# Mutational analysis of a nanobody against a bacterial MerR-type domain

A surface that mixes charged and nonpolar groups poses a chemical problem: a binder must cover the nonpolar parts without burying charges or hydrogen-bonding groups unpaired. The site considered here, on a bacterial HTH MerR-type domain-containing protein, places helical glutamates beside a methionine, tyrosines and a short loop. The binder is a 122-residue nanobody (VHH). All structures and binding effects described here are computed predictions rather than experimental measurements.

Target sequence: MKRLPLTTADILRKVGIPRHKLYYLEEMGYITPRLKPIGNVELRLFTQEDLQKITLLWKYLKEGFNHELAYEKTMKDLGRGKR

Starting nanobody sequence: DVQLVESGGGSVQAGGSLRLSCAASGRDSSVNTMAWFRQAPGKEREFVVAIRLRGGRTSYADSVKGRFTISVDNAKDTVYLQMNSLKPEDTAVYYCAATAPFTRRESLYEYWGLGTQVTVSS

Here is the predicted structure of the unmutated complex.
Amino acid sequence: MKRLPLTTADILRKVGIPRHKLYYLEEMGYITPRLKPIGNVELRLFTQEDLQKITLLWKYLKEGFNHELAYEKTMKDLGRGKR
Amino acid sequence: DVQLVESGGGSVQAGGSLRLSCAASGRDSSVNTMAWFRQAPGKEREFVVAIRLRGGRTSYADSVKGRFTISVDNAKDTVYLQMNSLKPEDTAVYYCAATAPFTRRESLYEYWGLGTQVTVSS
Repeated sequence: MKRLPLTTADILRKVGIPRHKLYYLEEMGYITPRLKPIGNVELRLFTQEDLQKITLLWKYLKEGFNHELAYEKTMKDLGRGKR
Repeated sequence: DVQLVESGGGSVQAGGSLRLSCAASGRDSSVNTMAWFRQAPGKEREFVVAIRLRGGRTSYADSVKGRFTISVDNAKDTVYLQMNSLKPEDTAVYYCAATAPFTRRESLYEYWGLGTQVTVSS
């Protein structure tokens, strides 16, 4: 059985990132959860890779890096940095 | 991986218009931002405009506000730059670029086209 995707609630619980900080990451494109329509609303579904990325982003943000620097460091840690 | 191919460049008199296209091919689900940068001879490459593919939020350099308009095809495989009221100062090679975050920072852009020349004569 494939691993179940993570919801917003799962991300908030596991990472400890405040909700508005997570939404900003999504709004600005740092994180792109899959959107599953359920009736008239959309459910946000995150992968384990997304969890890893959000965890690193939040760590660097707490250390005082701005979002762009935190993203650059995160992607370098994950082996997907820009040359 | 994403490939970007620009088209629509050319020569025009000051006050004229051009429409640039950037066709994207390939796949990277993390990409949410497409942008145009430009580089005039002897100058550093500079930010022109970005659009967030989800939601359509835009950011324009002050020098092009009101004259340039970025837009996206419904399929989101092609981005356009409508350039009106062109000035000689707009002469440059225009590059399409793509990345995940909505940003003006050139260093965060992961994918780049080869560029298309725009020449505005007085």

Numbering is sequential along each chain and follows no antibody scheme. Mutations always refer to the binder. Each candidate is built on, and compared with, the working design, meaning the best one so far.

## 1. R52N/R57H/P101F/F102E

In CDR2, R52 hydrogen-bonds to the backbone of target E26 and E27 and rests against E27, while R57 forms a salt bridge with E27. In CDR3, P101 lies against target Y30 and Y71, and F102 contacts target M28 through packing and a backbone hydrogen bond.

Computationally, this candidate binds far less favorably than the working design and is discarded. No reliable complex emerges. Placing a carboxylate beside methionine and enlarging the proline are both plausible liabilities, but their effects cannot be separated from the CDR2 changes.

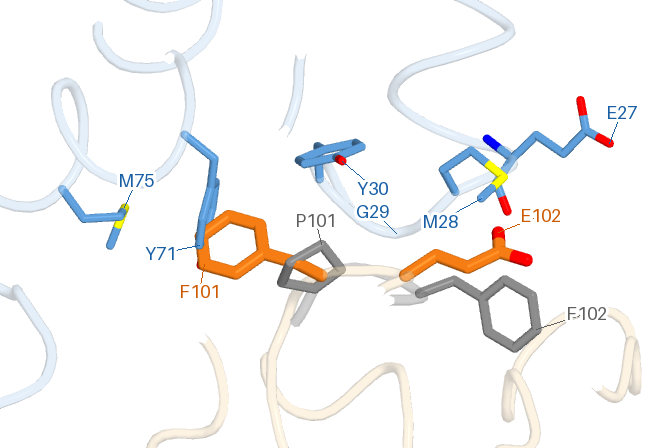
P101F and F102E overlaid on the earlier design's pose near target M28, Y30 and Y71, with old side chains gray, new ones orange and target residues blue. These views use one predicted model apiece and draw its polar contacts as dashes; the text counts only contacts that most of the models share.

## 2. L108M

CDR3 residue L108 packs against E68 and E72 on a target helix.

Checked in silico, L108M looks like a downgrade, so leucine stays. Methionine reaches the same glutamates, while the salt bridge from binder E110 to target R80 disappears. The local contacts do not explain the decline, although a flexible methionine may pay more to become ordered than a branched leucine.

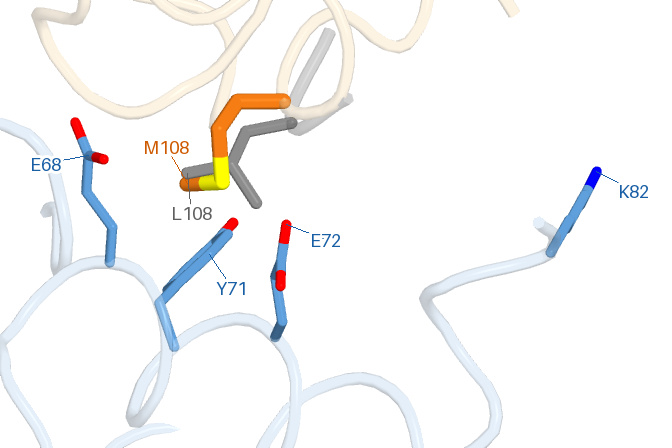
L108M beside target E68, Y71 and E72.

## 3. R57Y/P101L/F102Y/R105Y

Binder R57 and R105 form salt bridges with target E27 and E68, respectively. Binder P101 meets the target's Y30 and Y71, and F102 covers its M28.

After these mutations, the binder is predicted to bind much more loosely, and none is kept. Its placement on the target becomes uncertain. Losing positive charge opposite the glutamates could contribute, as could reshaping CDR3.

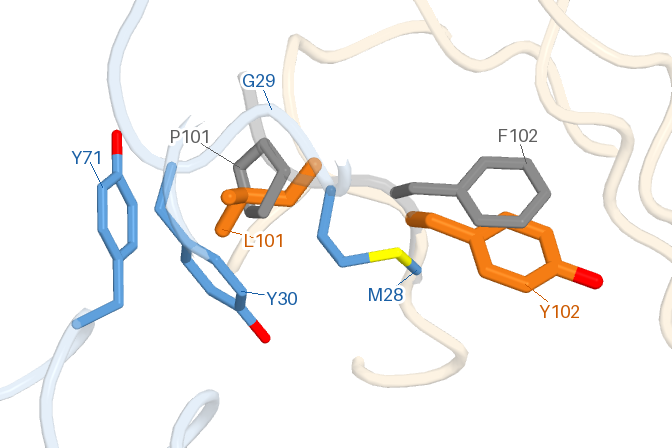
P101L and F102Y near target M28, Y30 and Y71.

## 4. P101Y/R105K/L108Y/Y109K

These positions all lie in CDR3. P101 contacts target Y30 and Y71, R105 pairs with target E68, L108 leans on target E68 and E72, and Y109 only grazes target K82.

The computed verdict on this candidate is strongly detrimental, and it is dropped. It yields no dependable binding geometry. Tyrosines at 101 and 108 may crowd the loop against the target, though neither is examined alone here.

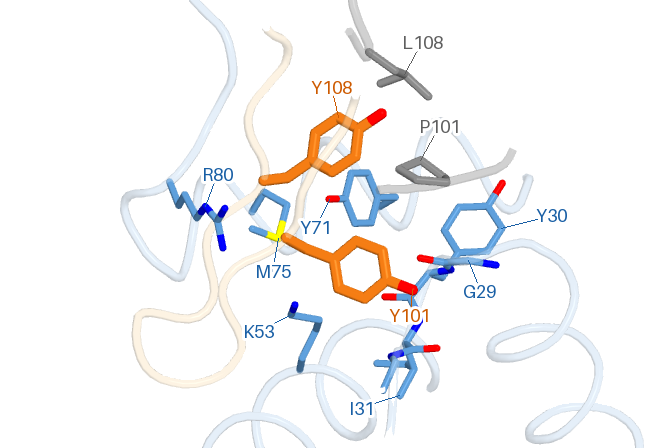
L108Y and P101Y superimposed on the earlier design's pose, with target Y30, Y71 and M75.

## 5. R54H/L108F

CDR2 residue R54 makes a salt bridge with target E26, hydrogen-bonds to the backbone of target P33 and touches target L35. Binder L108 sits against target E68 and E72.

The predicted outcome is a loss of binding, leaving the working design unchanged. H54 holds no persistent contact, and F108 packs on target E68 and Y71. Binder R52 also loses its hydrogen bond to target E26, and binder E110 its bridge to target R80. Either mutation could be responsible, although the decline with L108M suggests that position 108 is sensitive.

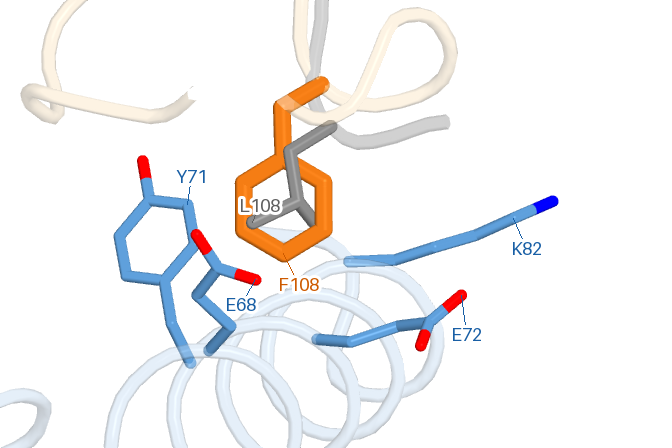
L108F near target E68, Y71 and E72.

## 6. S30R

In CDR1, S30 hydrogen-bonds to target R80.

Computationally, the S30R binder performs comparably to the working design and is not adopted. The arginine approaches the like-charged target K53, and binder D28 and E110 lose their salt bridges to target R80. Since these changes cost little, the contacts with R80, near the target's C-terminus, probably contribute only modestly.

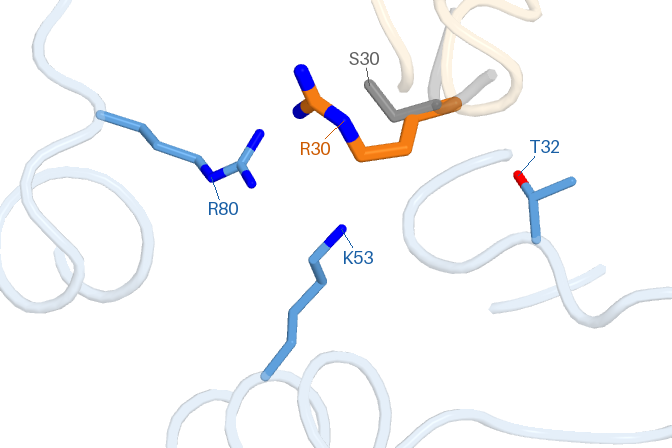
S30R with target T32, K53 and R80.

## 7. S29T/R54K/S107L/L108Y

Binder S29 brushes target T32, and S107 lightly contacts target E72 and K82. Binder R54 engages target E26, P33 and L35, while L108 packs on target E68 and E72.

In silico, the combination looks like a large downgrade and is set aside. The complex cannot be modelled with confidence, so no contacts explain the result. Added bulk at neighboring positions 107 and 108 is one possible cause.

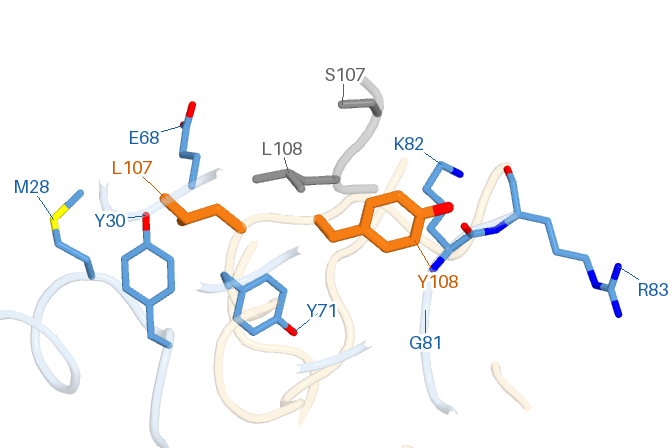
L108Y and S107L laid onto the earlier design's pose near target E68, Y71 and K82.

## 8. S29F/S30D/R54S/G55R

In CDR1, S29 makes only glancing contact with target T32, and S30 bonds to target R80. In CDR2, R54 reaches target E26, P33 and L35, whereas G55 has no stable partner.

After these mutations, the binder is expected to bind more tightly, and the candidate becomes the working design. F29 spreads across target T32, P33 and R34. D30 forms a salt bridge with target K53, despite lying near target D50. S54 has no lasting contact, R55 skims target E26 and E27, and binder L108 adds packing on target Y71.

The aromatic ring plausibly buries surface that serine leaves open, but no single mutation can take the credit. In this combination, the contacts of R54 are dispensable.

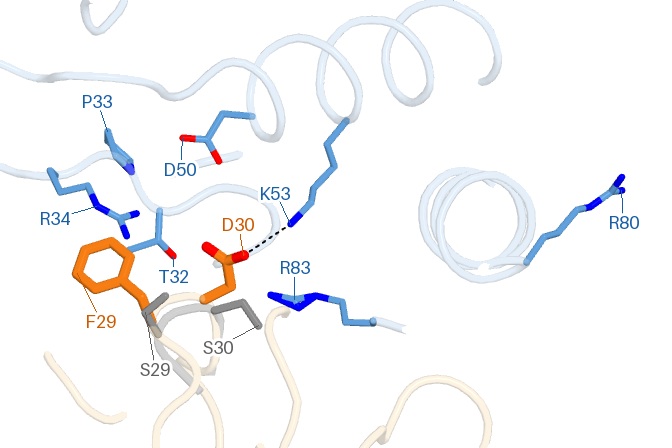
S30D and S29F with target T32, P33, R34, D50 and K53.

## 9. R52L

Binder R52 donates hydrogen bonds to the backbone of target E26 and E27.

The computed verdict on R52L is beneficial, and it joins the working design. Leucine gives up those bonds and packs on target M28. A nonpolar side chain probably suits the methionine better, and it avoids the cost of stripping water from a charged group. Even next to glutamates, arginine need not be the best choice.

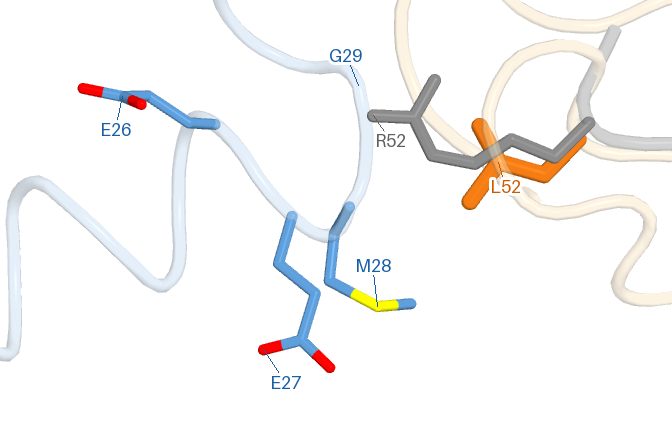
R52L beside target E26, E27 and M28.

## 10. A100L

CDR3 residue A100 lies at the edge of contact with target M28, G29, Y30 and Y71.

The outcome of A100L is a large predicted loss of binding, so alanine is retained. Leucine packs on target Y71, but binder F29 loses its hold on target T32, P33 and R34, and binder R55 comes near the like-charged target R44. New contacts from binder R57 to target M28 and from binder R105 to target E68 do not compensate. These distant changes suggest that the larger side chain shifts the whole nanobody.

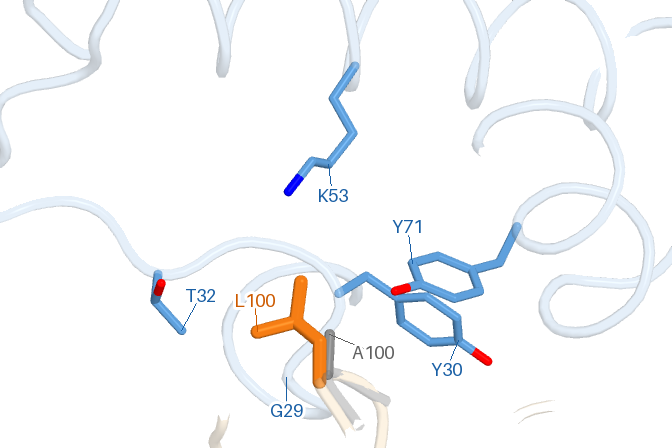
A100L near target G29, Y30 and Y71.

## 11. F29P/D30N/F102L/R105Y

Binder F29 covers target T32, P33 and R34, and D30 sits near target D50. Binder F102 packs and backbone-bonds with target M28, while R105 rests on target E68 and here pairs with E72.

Computationally, this candidate binds less favorably than the working design and is not kept. P29 falls out of steady contact, and Y105 scarcely reaches target E68. L102 preserves the interactions with target M28, while N30 hydrogen-bonds to target K53 and Y71 and packs on R80. The losses at 29 and 105 may together outweigh these new bonds.

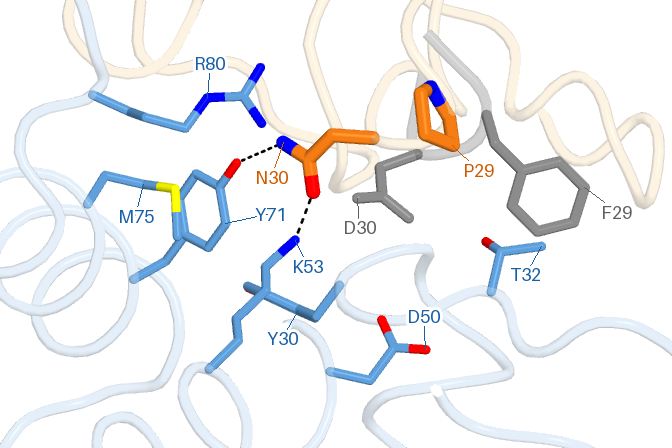
D30N and F29P with target T32, D50, K53 and Y71.

## 12. F29Y

The ring of binder F29 lies over target T32, P33 and R34.

Checked in silico, F29Y looks like an even exchange, and phenylalanine remains. Tyrosine packs only on target R34. Keeping an aromatic ring against that residue may be enough to offset the narrower footprint.

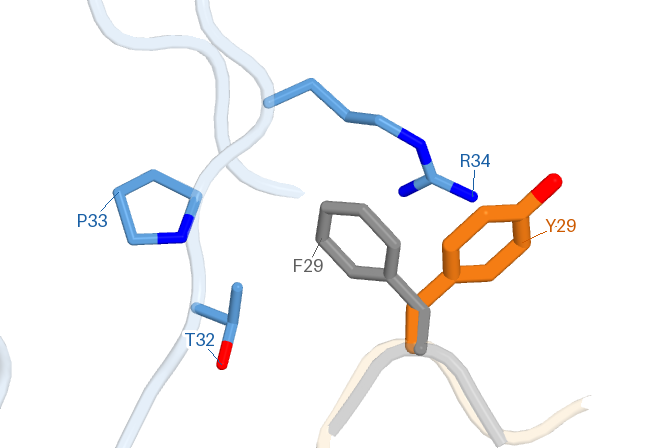
F29Y beside target T32, P33 and R34.

## 13. M34R/E110K

Neither M34 in CDR1 nor E110 in CDR3 has a persistent target contact in the working design.

After M34R/E110K, the binder is predicted to bind more tightly, and both mutations are carried forward. Neither new side chain contacts the target steadily. Elsewhere, binder R57 gains a salt bridge with target E27 and packing on M28, while binder N32 loses its hydrogen bond and packing with target G29.

Direct contacts do not account for the gain. Added positive charge may complement the acidic site, or the loops may settle differently, and the share of each mutation is unknown.

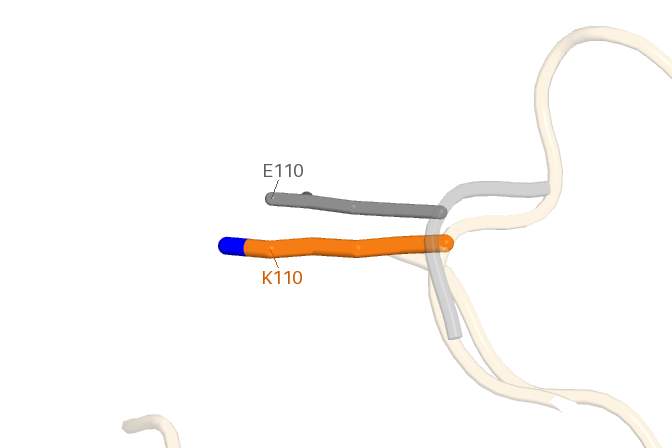
E110K, with no target residue close enough to be drawn.

## 14. R105K

Binder R105 now packs against target E68.

The computed verdict on R105K is inconsequential, so arginine stays. Lysine forms a salt bridge with target E72 instead. Either long, positively charged side chain appears to suit this acidic helix face.

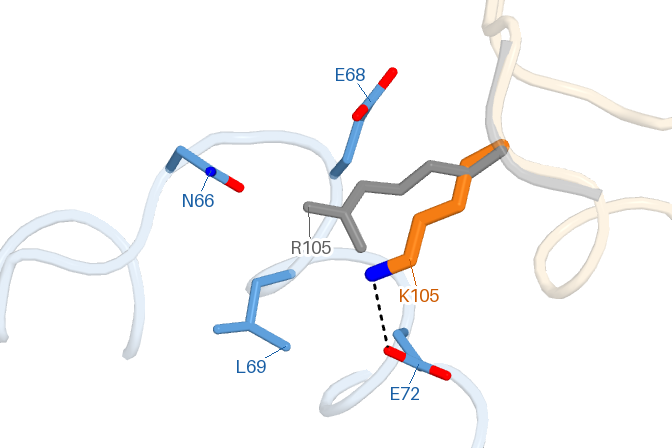
R105K near target E68 and E72.

## 15. P101L

Binder P101 rests against the rings of target Y30 and Y71.

The predicted outcome of P101L is a large loss of binding, and proline is retained. No trustworthy pose is obtained. Proline probably both fits the tyrosines closely and restrains the CDR3 backbone. This single mutation suggests that replacing P101 could be enough to explain candidates 1, 3 and 4.

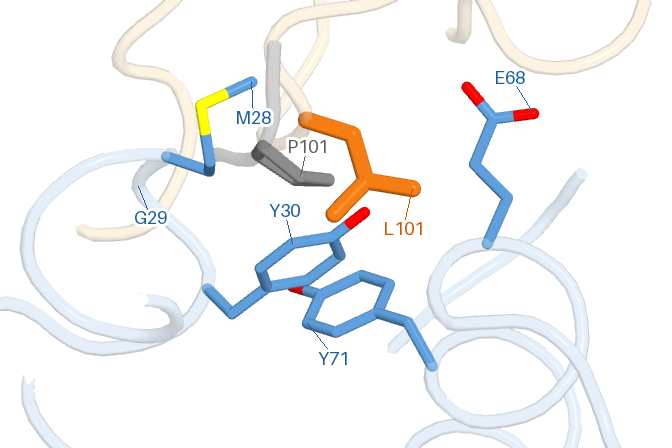
P101L with target M28, Y30 and Y71.

## 16. F29Y

Binder F29 still contacts target T32, P33 and R34, now in a design that carries M34R/E110K.

Computationally, the F29Y binder again performs comparably to the working design and is not adopted. Tyrosine packs on target T32 and R34 and hydrogen-bonds to the backbone of P33. The bond brings no evident advantage, perhaps because it merely replaces bonds to water.

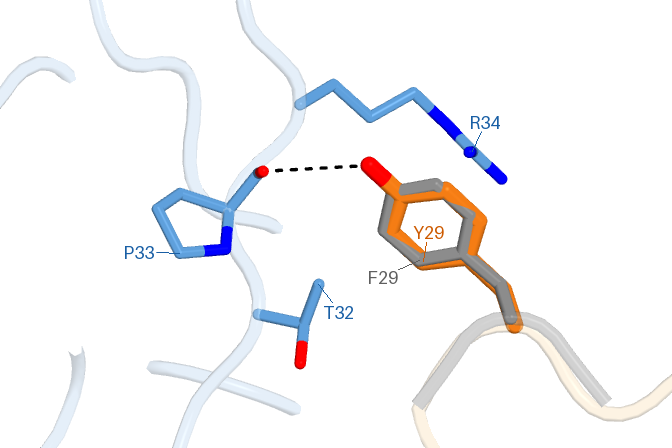
F29Y with target T32, P33 and R34.

## Final design and requirements of the site

The best design is candidate 13, which carries S29F/S30D/M34R/R52L/R54S/G55R/E110K. It is predicted to bind far better than the starting nanobody, with a confidently modelled interface.

Final nanobody sequence: DVQLVESGGGSVQAGGSLRLSCAASGRDFDVNTRAWFRQAPGKEREFVVAILLSRGRTSYADSVKGRFTISVDNAKDTVYLQMNSLKPEDTAVYYCAATAPFTRRESLYKYWGLGTQVTVSS

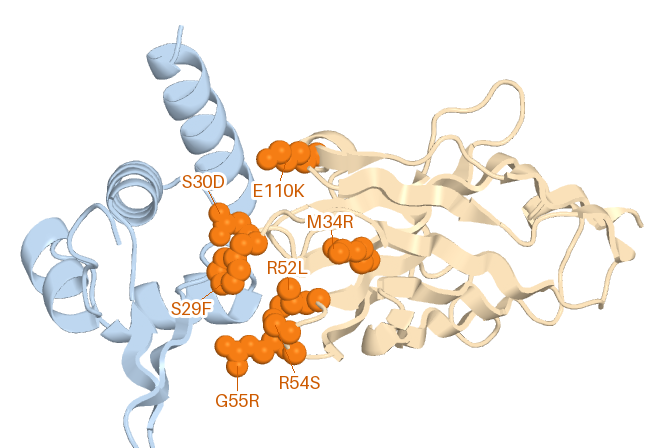
The final complex, with the target pale blue, the binder pale orange and side chains that differ from the start as orange spheres.

The predictions favor a compact, nonpolar center. Binder P101 meets target Y30 and Y71, with a small alanine beside it at 100. Binder L52 and F102 cover target M28, and F102 also bonds to its backbone. Leucine is preferred at 108, against target E68, Y71 and E72. At binder position 29, either phenylalanine or tyrosine suits the target segment from T32 to R34.

Around this center, the favored design places positive charge toward the glutamates: R55 and R57 at target E27, and arginine or lysine at 105 by target E68 and E72. The added charge at binder positions 34 and 110 is supported only as a pair. Binder T103 and N32 hydrogen-bond to target E68 and T32, respectively, and binder D30 pairs with target K53, although position 30 appears tolerant.

The predictions argue against replacing P101, enlarging A100 or exchanging L108 for methionine, and aromatic residues at 108 appear only in candidates that fare worse. They also caution against valuing polar contacts for their own sake, since the design improves when R52 trades its hydrogen bonds for nonpolar packing.